# Nanobody designs against the Pam3 baseplate plug protein gp18

The target was the cyanophage baseplate Pam3 plug gp18 domain-containing protein from Dibbivirus.

Target sequence: MIFFELEPGLTDQTIHETLDGVPVTLRFIWNERFQYWTMSIYDRQQAPIIVGIKLVRDYKLIGRYNLSELAGDFVFYRVSGGSEEATADSLGNDFELVYLSKEEADVI

Starting nanobody, numbered sequentially rather than by an antibody scheme: QVQLQESGGGLVQPGGSLRLSCAASGSSFIIVLEGWYRQPPGKQREWVATINHRGRLTYADSVKGRFAISRDNAKNTVYLQMNDLKPEDTAVYYCNAEQLLRSSWGQGTQVTVSS

Predicted complex (target, then binder):
């Protein structure tokens, strides 16, 4: 599994990762109007795999889409403090993202 | 799902110390966050301290400098060292563990700070 190192305080940030041998670009954007985070996933050519996934805590985020490019899944979760919900400042601070391989996601 | 058992509560005078323990058992999946919460008499449960899987420690402002959370991975046990205890620290203390999709709670241990 992969625990992402996100920078707190950025409302729009992009990271480049290799997930199960698949190179991807992940972009995280805070929605000011509705007060939640989204994630978008792009392939090596920067073509969209999926766009605008809401980061709902304690939930498998992509499994229901049966993406041919990615067999694993993502979980958004609290890693410090007692806050119930993420804010614009808490991505990479009190809330983080993990990627699980298919085998790992199937056992949780 | 992990099972949690607290111990170490009791009656102590103001200025005294206690160490709480939270033993975890029954899980093969990673625990990503562990912590202590407390419920004072007649009040809602409030967060006290957390330690995550990276070893990052965080504390509520009301306990900073007096309480210390730690973990012994060999014993699957989380500790809360409570120093300079005050009457307002009187509460039932609960340990908590997060396993991504699941949250587990102990049954609680009473801490009473009174002369």

All structures and outcomes here came from computation, and none was tested experimentally.

## Around the target's Val79 and Ser80 loop

The binder changes p.Leu33His and p.Asn52Phe were expected to lower affinity sharply relative to the starting design, which remained the current lead. Leu33 in CDR1 and Asn52 in CDR2 had both packed against target Val79, with Asn52 also hydrogen bonding to its backbone. No reliable complex emerged. Histidine may have been too polar, and phenylalanine could not supply that hydrogen bond.

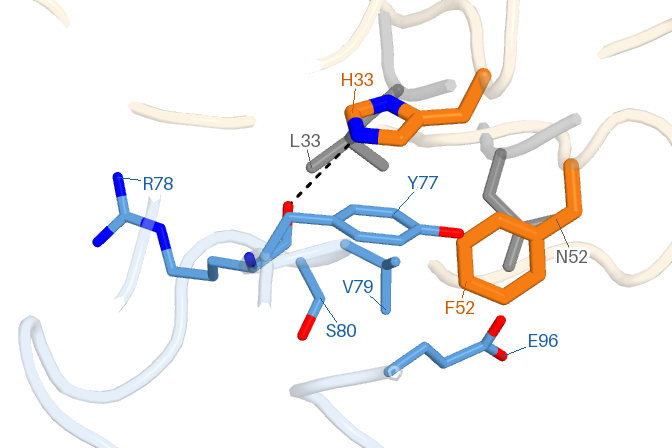
Binder p.Leu33His and p.Asn52Phe near target Tyr77, Arg78, Val79 and Ser80, with old side chains gray, new ones orange and target residues blue. Throughout, dashed lines are the polar contacts of just the one model drawn; a bond that most other predictions lack is treated as absent in the text.

Carrying p.Asn52Asp and p.Leu101Phe, the binder formed a far weaker predicted interaction than the current lead, with no dependable pose. Aspartate lacked the amide that could donate a hydrogen bond to target Val79. In CDR3, phenylalanine may have fitted poorly where leucine had met target Asp58, Tyr59, Lys60, Val75 and Ile108.

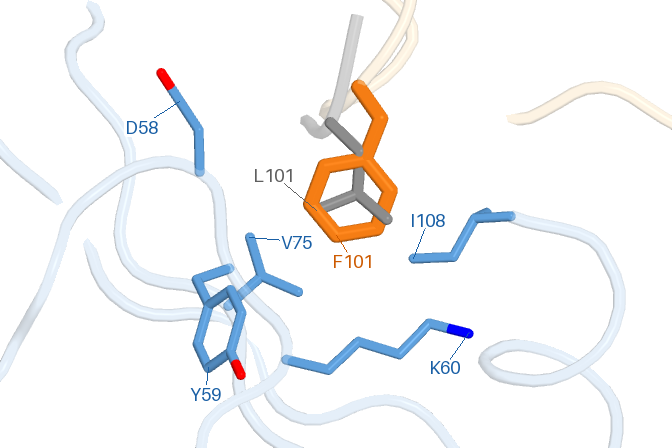
Binder p.Leu101Phe beside target Asp58, Tyr59, Lys60, Val75 and Ile108.

Modelled binding by the p.Arg56Tyr and p.Thr58Ser variant resembled that of the current lead, which was retained. In CDR2, Arg56 had packed against and hydrogen bonded to target Asn93, whereas tyrosine found no stable partner. Serine only grazed target Ser80, where threonine had packed. The Asn93 contact therefore seemed dispensable.

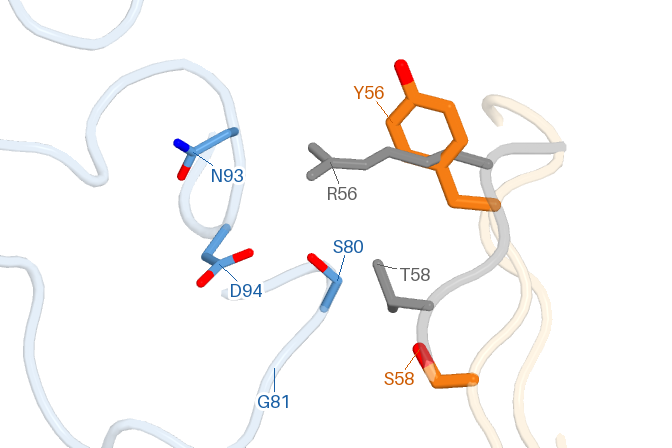
Binder p.Arg56Tyr and p.Thr58Ser near target Ser80, Gly81, Asn93 and Asp94.

With p.Val32Ile and p.Arg56Lys, predicted affinity seemed about the same, and neither change was kept. Isoleucine in CDR1 held target Tyr77 but lost valine's contact with Phe3. Lysine hydrogen bonded to target Asn93 and packed against Ser80, while binder Arg54 lost its salt bridge to target Glu5.

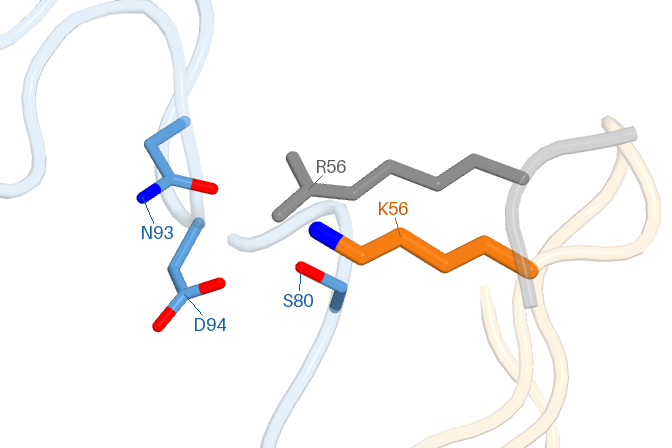
Binder p.Arg56Lys near target Ser80, Asn93 and Asp94.

Binding was computed for p.Asn52Tyr with p.Arg56Asn, which hurt it severely. The binder could not be placed with confidence. Since position 56 had tolerated other side chains, suspicion fell on the bulky tyrosine against target Val79. Every replacement of binder Asn52 had fared badly, though always alongside another change.

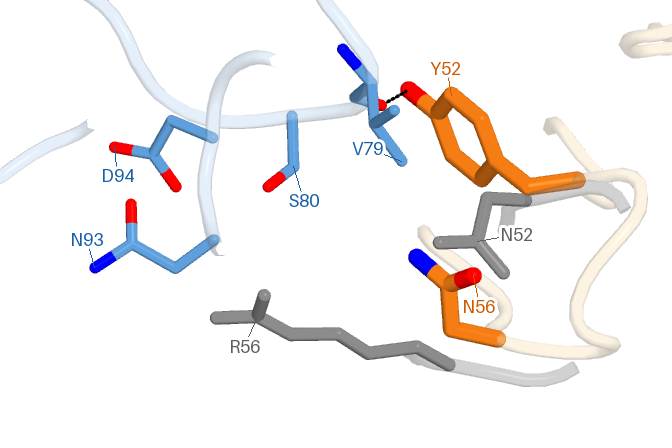
Binder p.Asn52Tyr and p.Arg56Asn near target Val79, Ser80, Asn93 and Asp94.

With p.Arg56Lys and p.Thr58Val, predicted binding improved, and this design became the current lead. Both new side chains merely brushed target Ser80, and the bonds to Asn93 disappeared. Binder Thr50 gained packing on target Gly81, but binder Phe29 left target Val107, binder Arg54 left target Glu5, and binder Glu98 approached the like-charged target Asp58. These contacts did not clearly explain the gain.

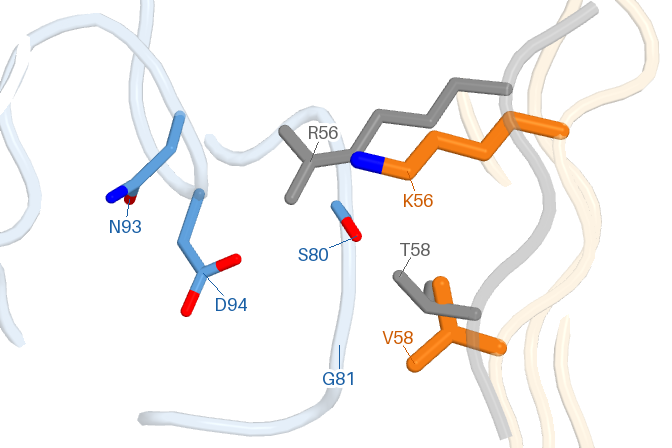
Binder p.Arg56Lys and p.Thr58Val near target Ser80, Gly81, Asn93 and Asp94.

Together, p.Phe29Leu and p.Thr50Tyr were expected to lower affinity. Leucine in CDR1 kept target Ile108 but lost Met1. Tyrosine in CDR2 packed on target Ser80, giving up threonine's packing and backbone hydrogen bond at Gly81. Binder Leu33 and Tyr37 also lost target Arg78. The large ring may have displaced this region, outweighing restored contacts with target Phe3 and Glu5.

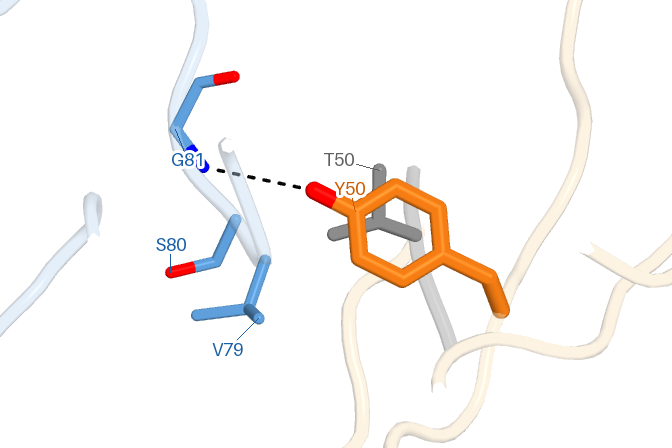
Binder p.Thr50Tyr beside target Val79, Ser80 and Gly81.

Carrying p.Lys56Arg and p.Leu57Ile, the binder roughly matched the current lead in predicted binding and did not replace it. Arginine regained its hydrogen bonds to target Asn93, while neither side chain at 57 engaged the target steadily. Again, bonding to Asn93 brought no evident benefit.

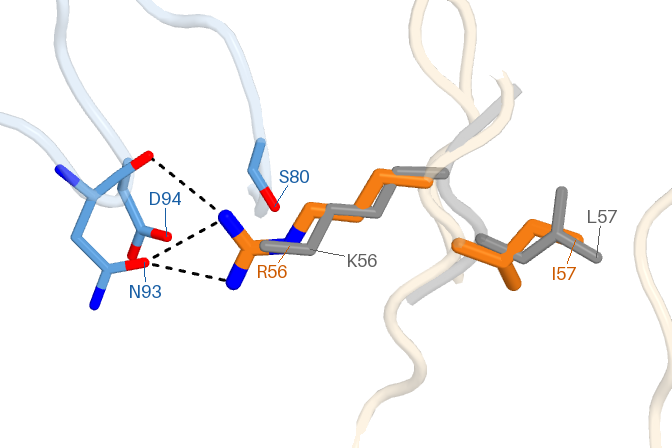
Binder p.Lys56Arg and p.Leu57Ile near target Ser80, Asn93 and Asp94.

## CDR3 and its neighbouring loops

Predicted binding by the p.Leu33Phe and p.Leu100Met variant trailed far behind the current lead, and its pose was uncertain. Binder Leu33 had lain along target Arg78, Val79 and Ser80, possibly leaving no room for a ring. Binder Leu100 in CDR3 had covered target Val75 and Tyr77, and flexible methionine may have fitted less well there.

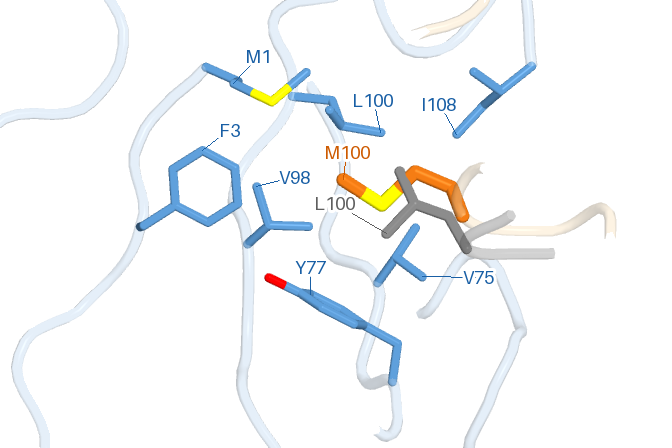
Binder p.Leu100Met among target Met1, Phe3, Val75, Tyr77, Val98 and Ile108.

The p.Lys56Leu and p.Glu98Asp variant seemed to have lower affinity in the model. Leucine, like lysine, only skimmed target Ser80. In CDR3, Glu98 had formed salt bridges with target Arg57 and Arg78; the shorter aspartate reached only Arg78. Lost reach was a plausible cost, although the unfavorable approach to target Asp58 also vanished.

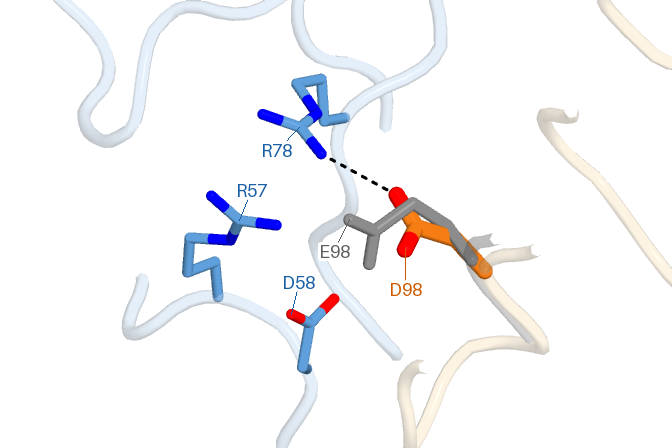
Binder p.Glu98Asp near target Arg57, Asp58 and Arg78.

Binding was modelled for p.Arg54Trp with p.Leu100Ile, which hurt it greatly and left no trustworthy pose. Tryptophan in CDR2 could not replace arginine's salt bridge to target Glu96. Isoleucine, branching nearer the backbone than leucine, may also have sat awkwardly on target Val75 and Tyr77.

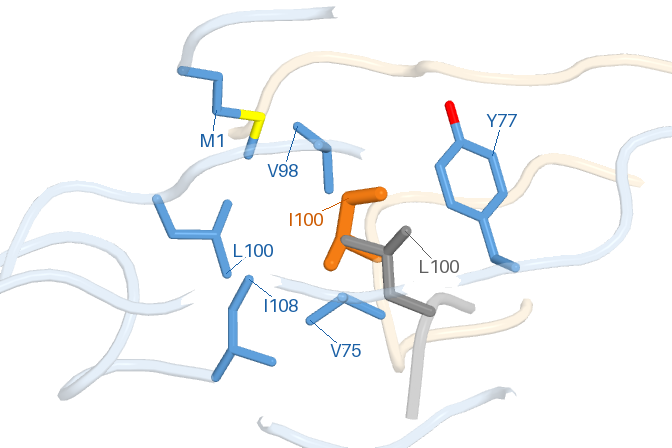
Binder p.Leu100Ile among target Met1, Val75, Tyr77, Val98 and Ile108.

With p.Phe29Leu and p.Leu33Ile, predicted binding weakened. Leu29 exchanged target Met1 and Ile108 for Val107. Ile33 kept target Val79 but traded Arg78 and Ser80 for Tyr77, while binder Tyr37 and Thr50 lost their hydrogen bonds to target Arg78 and Gly81. Gains at target Phe3, Glu5 and Ile108 apparently did not offset the loosened grip on this loop.

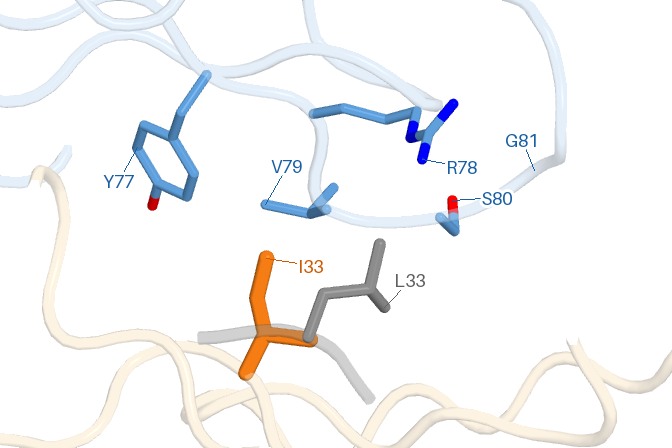
Binder p.Leu33Ile beside target Tyr77, Arg78, Val79, Ser80 and Gly81.

The pair p.Val32Phe and p.Leu101Lys was expected to reduce affinity drastically. No convincing complex was obtained. Phenylalanine may have crowded target Tyr77, where valine had packed. Lysine would have brought a positive charge beside target Lys60 and the nonpolar Val75 and Ile108, all previously touched by leucine.

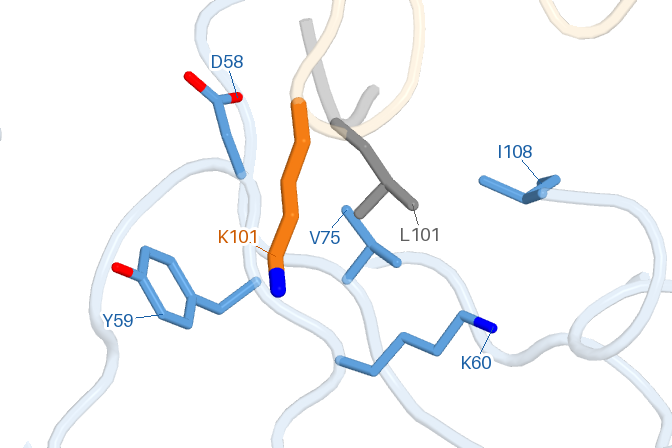
Binder p.Leu101Lys beside target Asp58, Tyr59, Lys60, Val75 and Ile108.

Carrying p.Thr50Ser and p.His53Gln, the binder had a much weaker predicted interaction than the current lead and no well-defined pose. Serine retained a hydroxyl but lacked threonine's methyl group, which may have helped it pack on target Gly81. His53 in CDR2 had only lightly touched target Phe3, Tyr77 and Val79. These contacts hardly accounted for so large a loss.

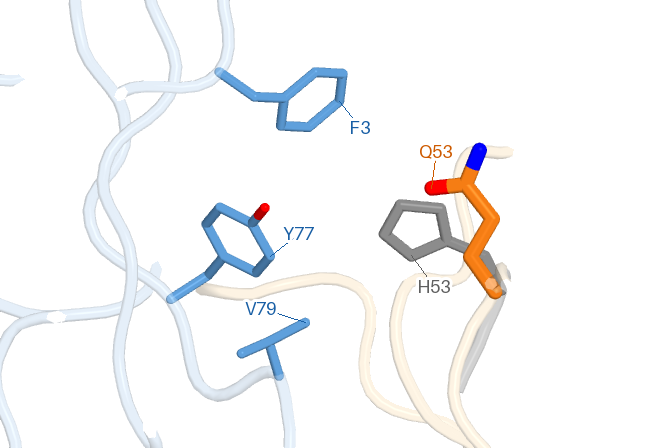
Binder p.His53Gln near target Phe3, Tyr77 and Val79, with the variant laid onto the earlier design's pose.

## The target's Tyr77 surface and its edges

Predicted binding by the p.Phe29Leu and p.Leu100Phe variant surpassed that of the current lead, and both changes were carried forward. Leu29 kept target Ile108 and released Met1. Phe100 left target Val75 but spread across Met1, Phe3, Tyr77, Val98 and Ile108, a hydrophobic surface well suited to an aromatic ring.

Binder His53 also gained a hydrogen bond to target Glu96, binder Arg54 regained target Glu5, and binder Glu98 no longer lay close to target Asp58. Because Leu29 had also appeared in weaker designs, Phe100 was the likelier contributor, though it was not tested alone.

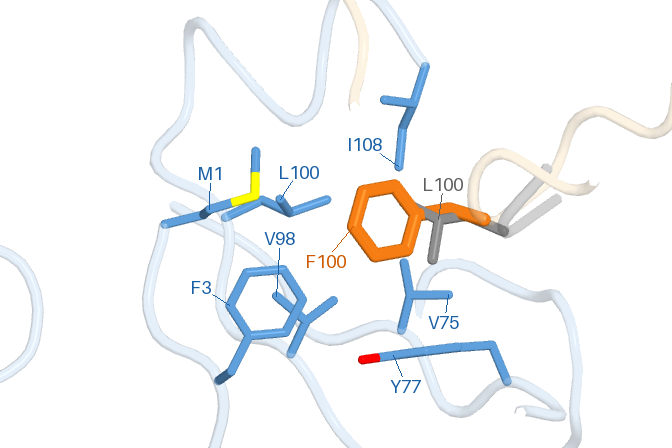
Binder p.Leu100Phe among target Met1, Phe3, Val75, Tyr77, Val98 and Ile108.

The p.Val58Thr and p.Phe100Leu variant appeared to have far lower computed affinity than the current lead. Leucine returned to target Val75 but abandoned Met1, Phe3 and Ile108, while threonine only grazed target Ser80 and Gly81. Binder Leu33 and Thr50 also lost packing on that loop. The result supported the value of Phe100 without separating it from Val58.

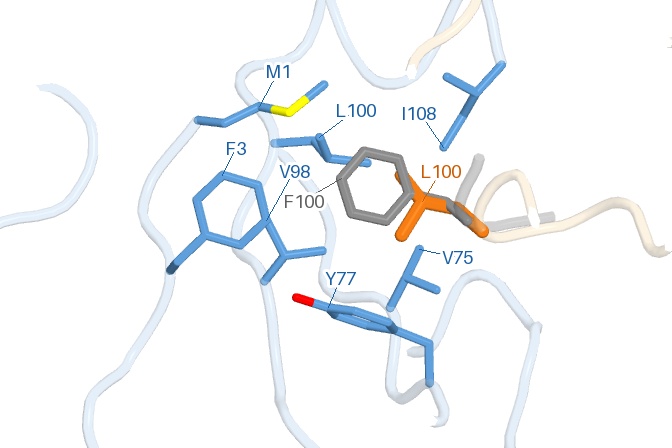
Binder p.Phe100Leu among target Met1, Phe3, Val75, Tyr77, Val98 and Ile108.

Binding was computed for p.Glu98Tyr with p.Leu101Tyr, which damaged it badly and yielded no credible placement. Tyr98 removed the charge that had paired with target Arg78. Tyr101, like phenylalanine earlier, may have been too bulky for the site around target Tyr59, Lys60 and Val75.

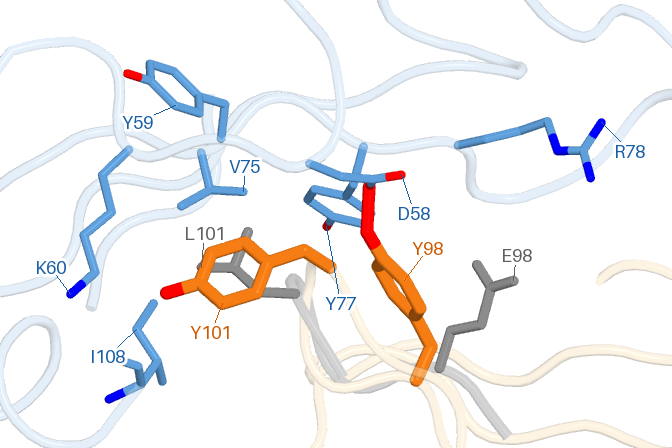
Binder p.Leu101Tyr and p.Glu98Tyr near target Asp58, Tyr59, Lys60, Val75, Arg78 and Ile108.

With p.Lys56Gly and p.Leu101Met, predicted binding improved, making this design the current lead. In the preceding lead, Lys56 had hydrogen bonded to target Asn93 and formed a salt bridge with Asp94; glycine made no lasting contact. Met101 retained target Asp58, Lys60 and Ile108 but left Tyr59 and Val75, and binder Arg102 newly packed on target Ile108. Added flexibility might have helped the loops settle, but the contacts alone did not explain the gain.

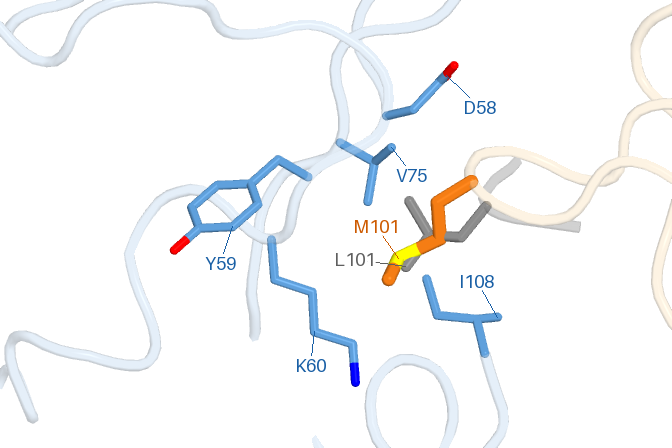
Binder p.Leu101Met beside target Asp58, Tyr59, Lys60, Val75 and Ile108.

Combining p.Arg54Asn and p.Val58Tyr was expected to lower affinity steeply. Arg54 had formed salt bridges with target Glu5 and Glu96 and hydrogen bonded to the Phe4 backbone; short, neutral asparagine managed only a hydrogen bond to Glu96. Binder Ile30 also lost target Phe3. New packing by Tyr58 on target Ser80, and by binder Met101 on target Tyr59 and Val75, apparently could not compensate.

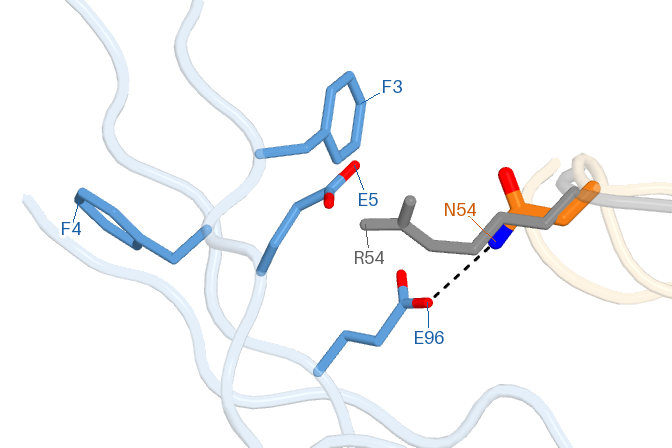
Binder p.Arg54Asn near target Phe3, Phe4, Glu5 and Glu96.

## The interface as a whole

The best design carried p.Phe29Leu, p.Arg56Gly, p.Thr58Val, p.Leu100Phe and p.Leu101Met relative to the start. Its predicted binding was far stronger, and its interface was modelled with confidence.

Final sequence: QVQLQESGGGLVQPGGSLRLSCAASGSSLIIVLEGWYRQPPGKQREWVATINHRGGLVYADSVKGRFAISRDNAKNTVYLQMNDLKPEDTAVYYCNAEQFMRSSWGQGTQVTVSS

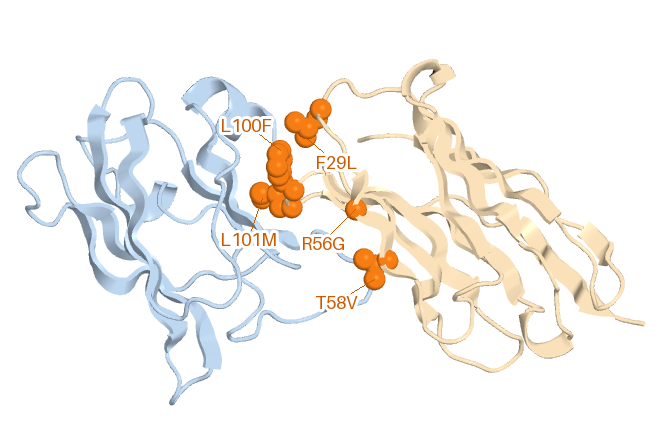
The whole final complex, with the target pale blue, the binder pale orange and side chains that differ from the start as orange spheres.

The predictions favored covering the target's hydrophobic Met1, Phe3, Tyr77 and Val98 with phenylalanine at binder position 100, supported by Ile30 and Val32. Near target Ile108, they favored binder Leu29, Arg102 and an uncharged, nonaromatic side chain at 101, either leucine or methionine.

Along target Arg78 to Gly82, they favored retaining binder Leu33, framework Tyr37 and Trp47, and the small hydrogen-bonding residues Thr50 and Asn52. Long charged side chains suited the target's charges: binder Arg54 for target Glu5 and Glu96, with binder His53 assisting, and binder Glu98 for target Arg78. Binder position 56 needed no contact, and valine at 58 appeared in every improved design.

Because changes came in pairs, individual preferences remained inferences. Overall, the predictions favored avoiding rings at binder positions 32, 33, 50, 52 and 101, a positive charge at 101, and any shortening or neutralizing of Arg54 or Glu98.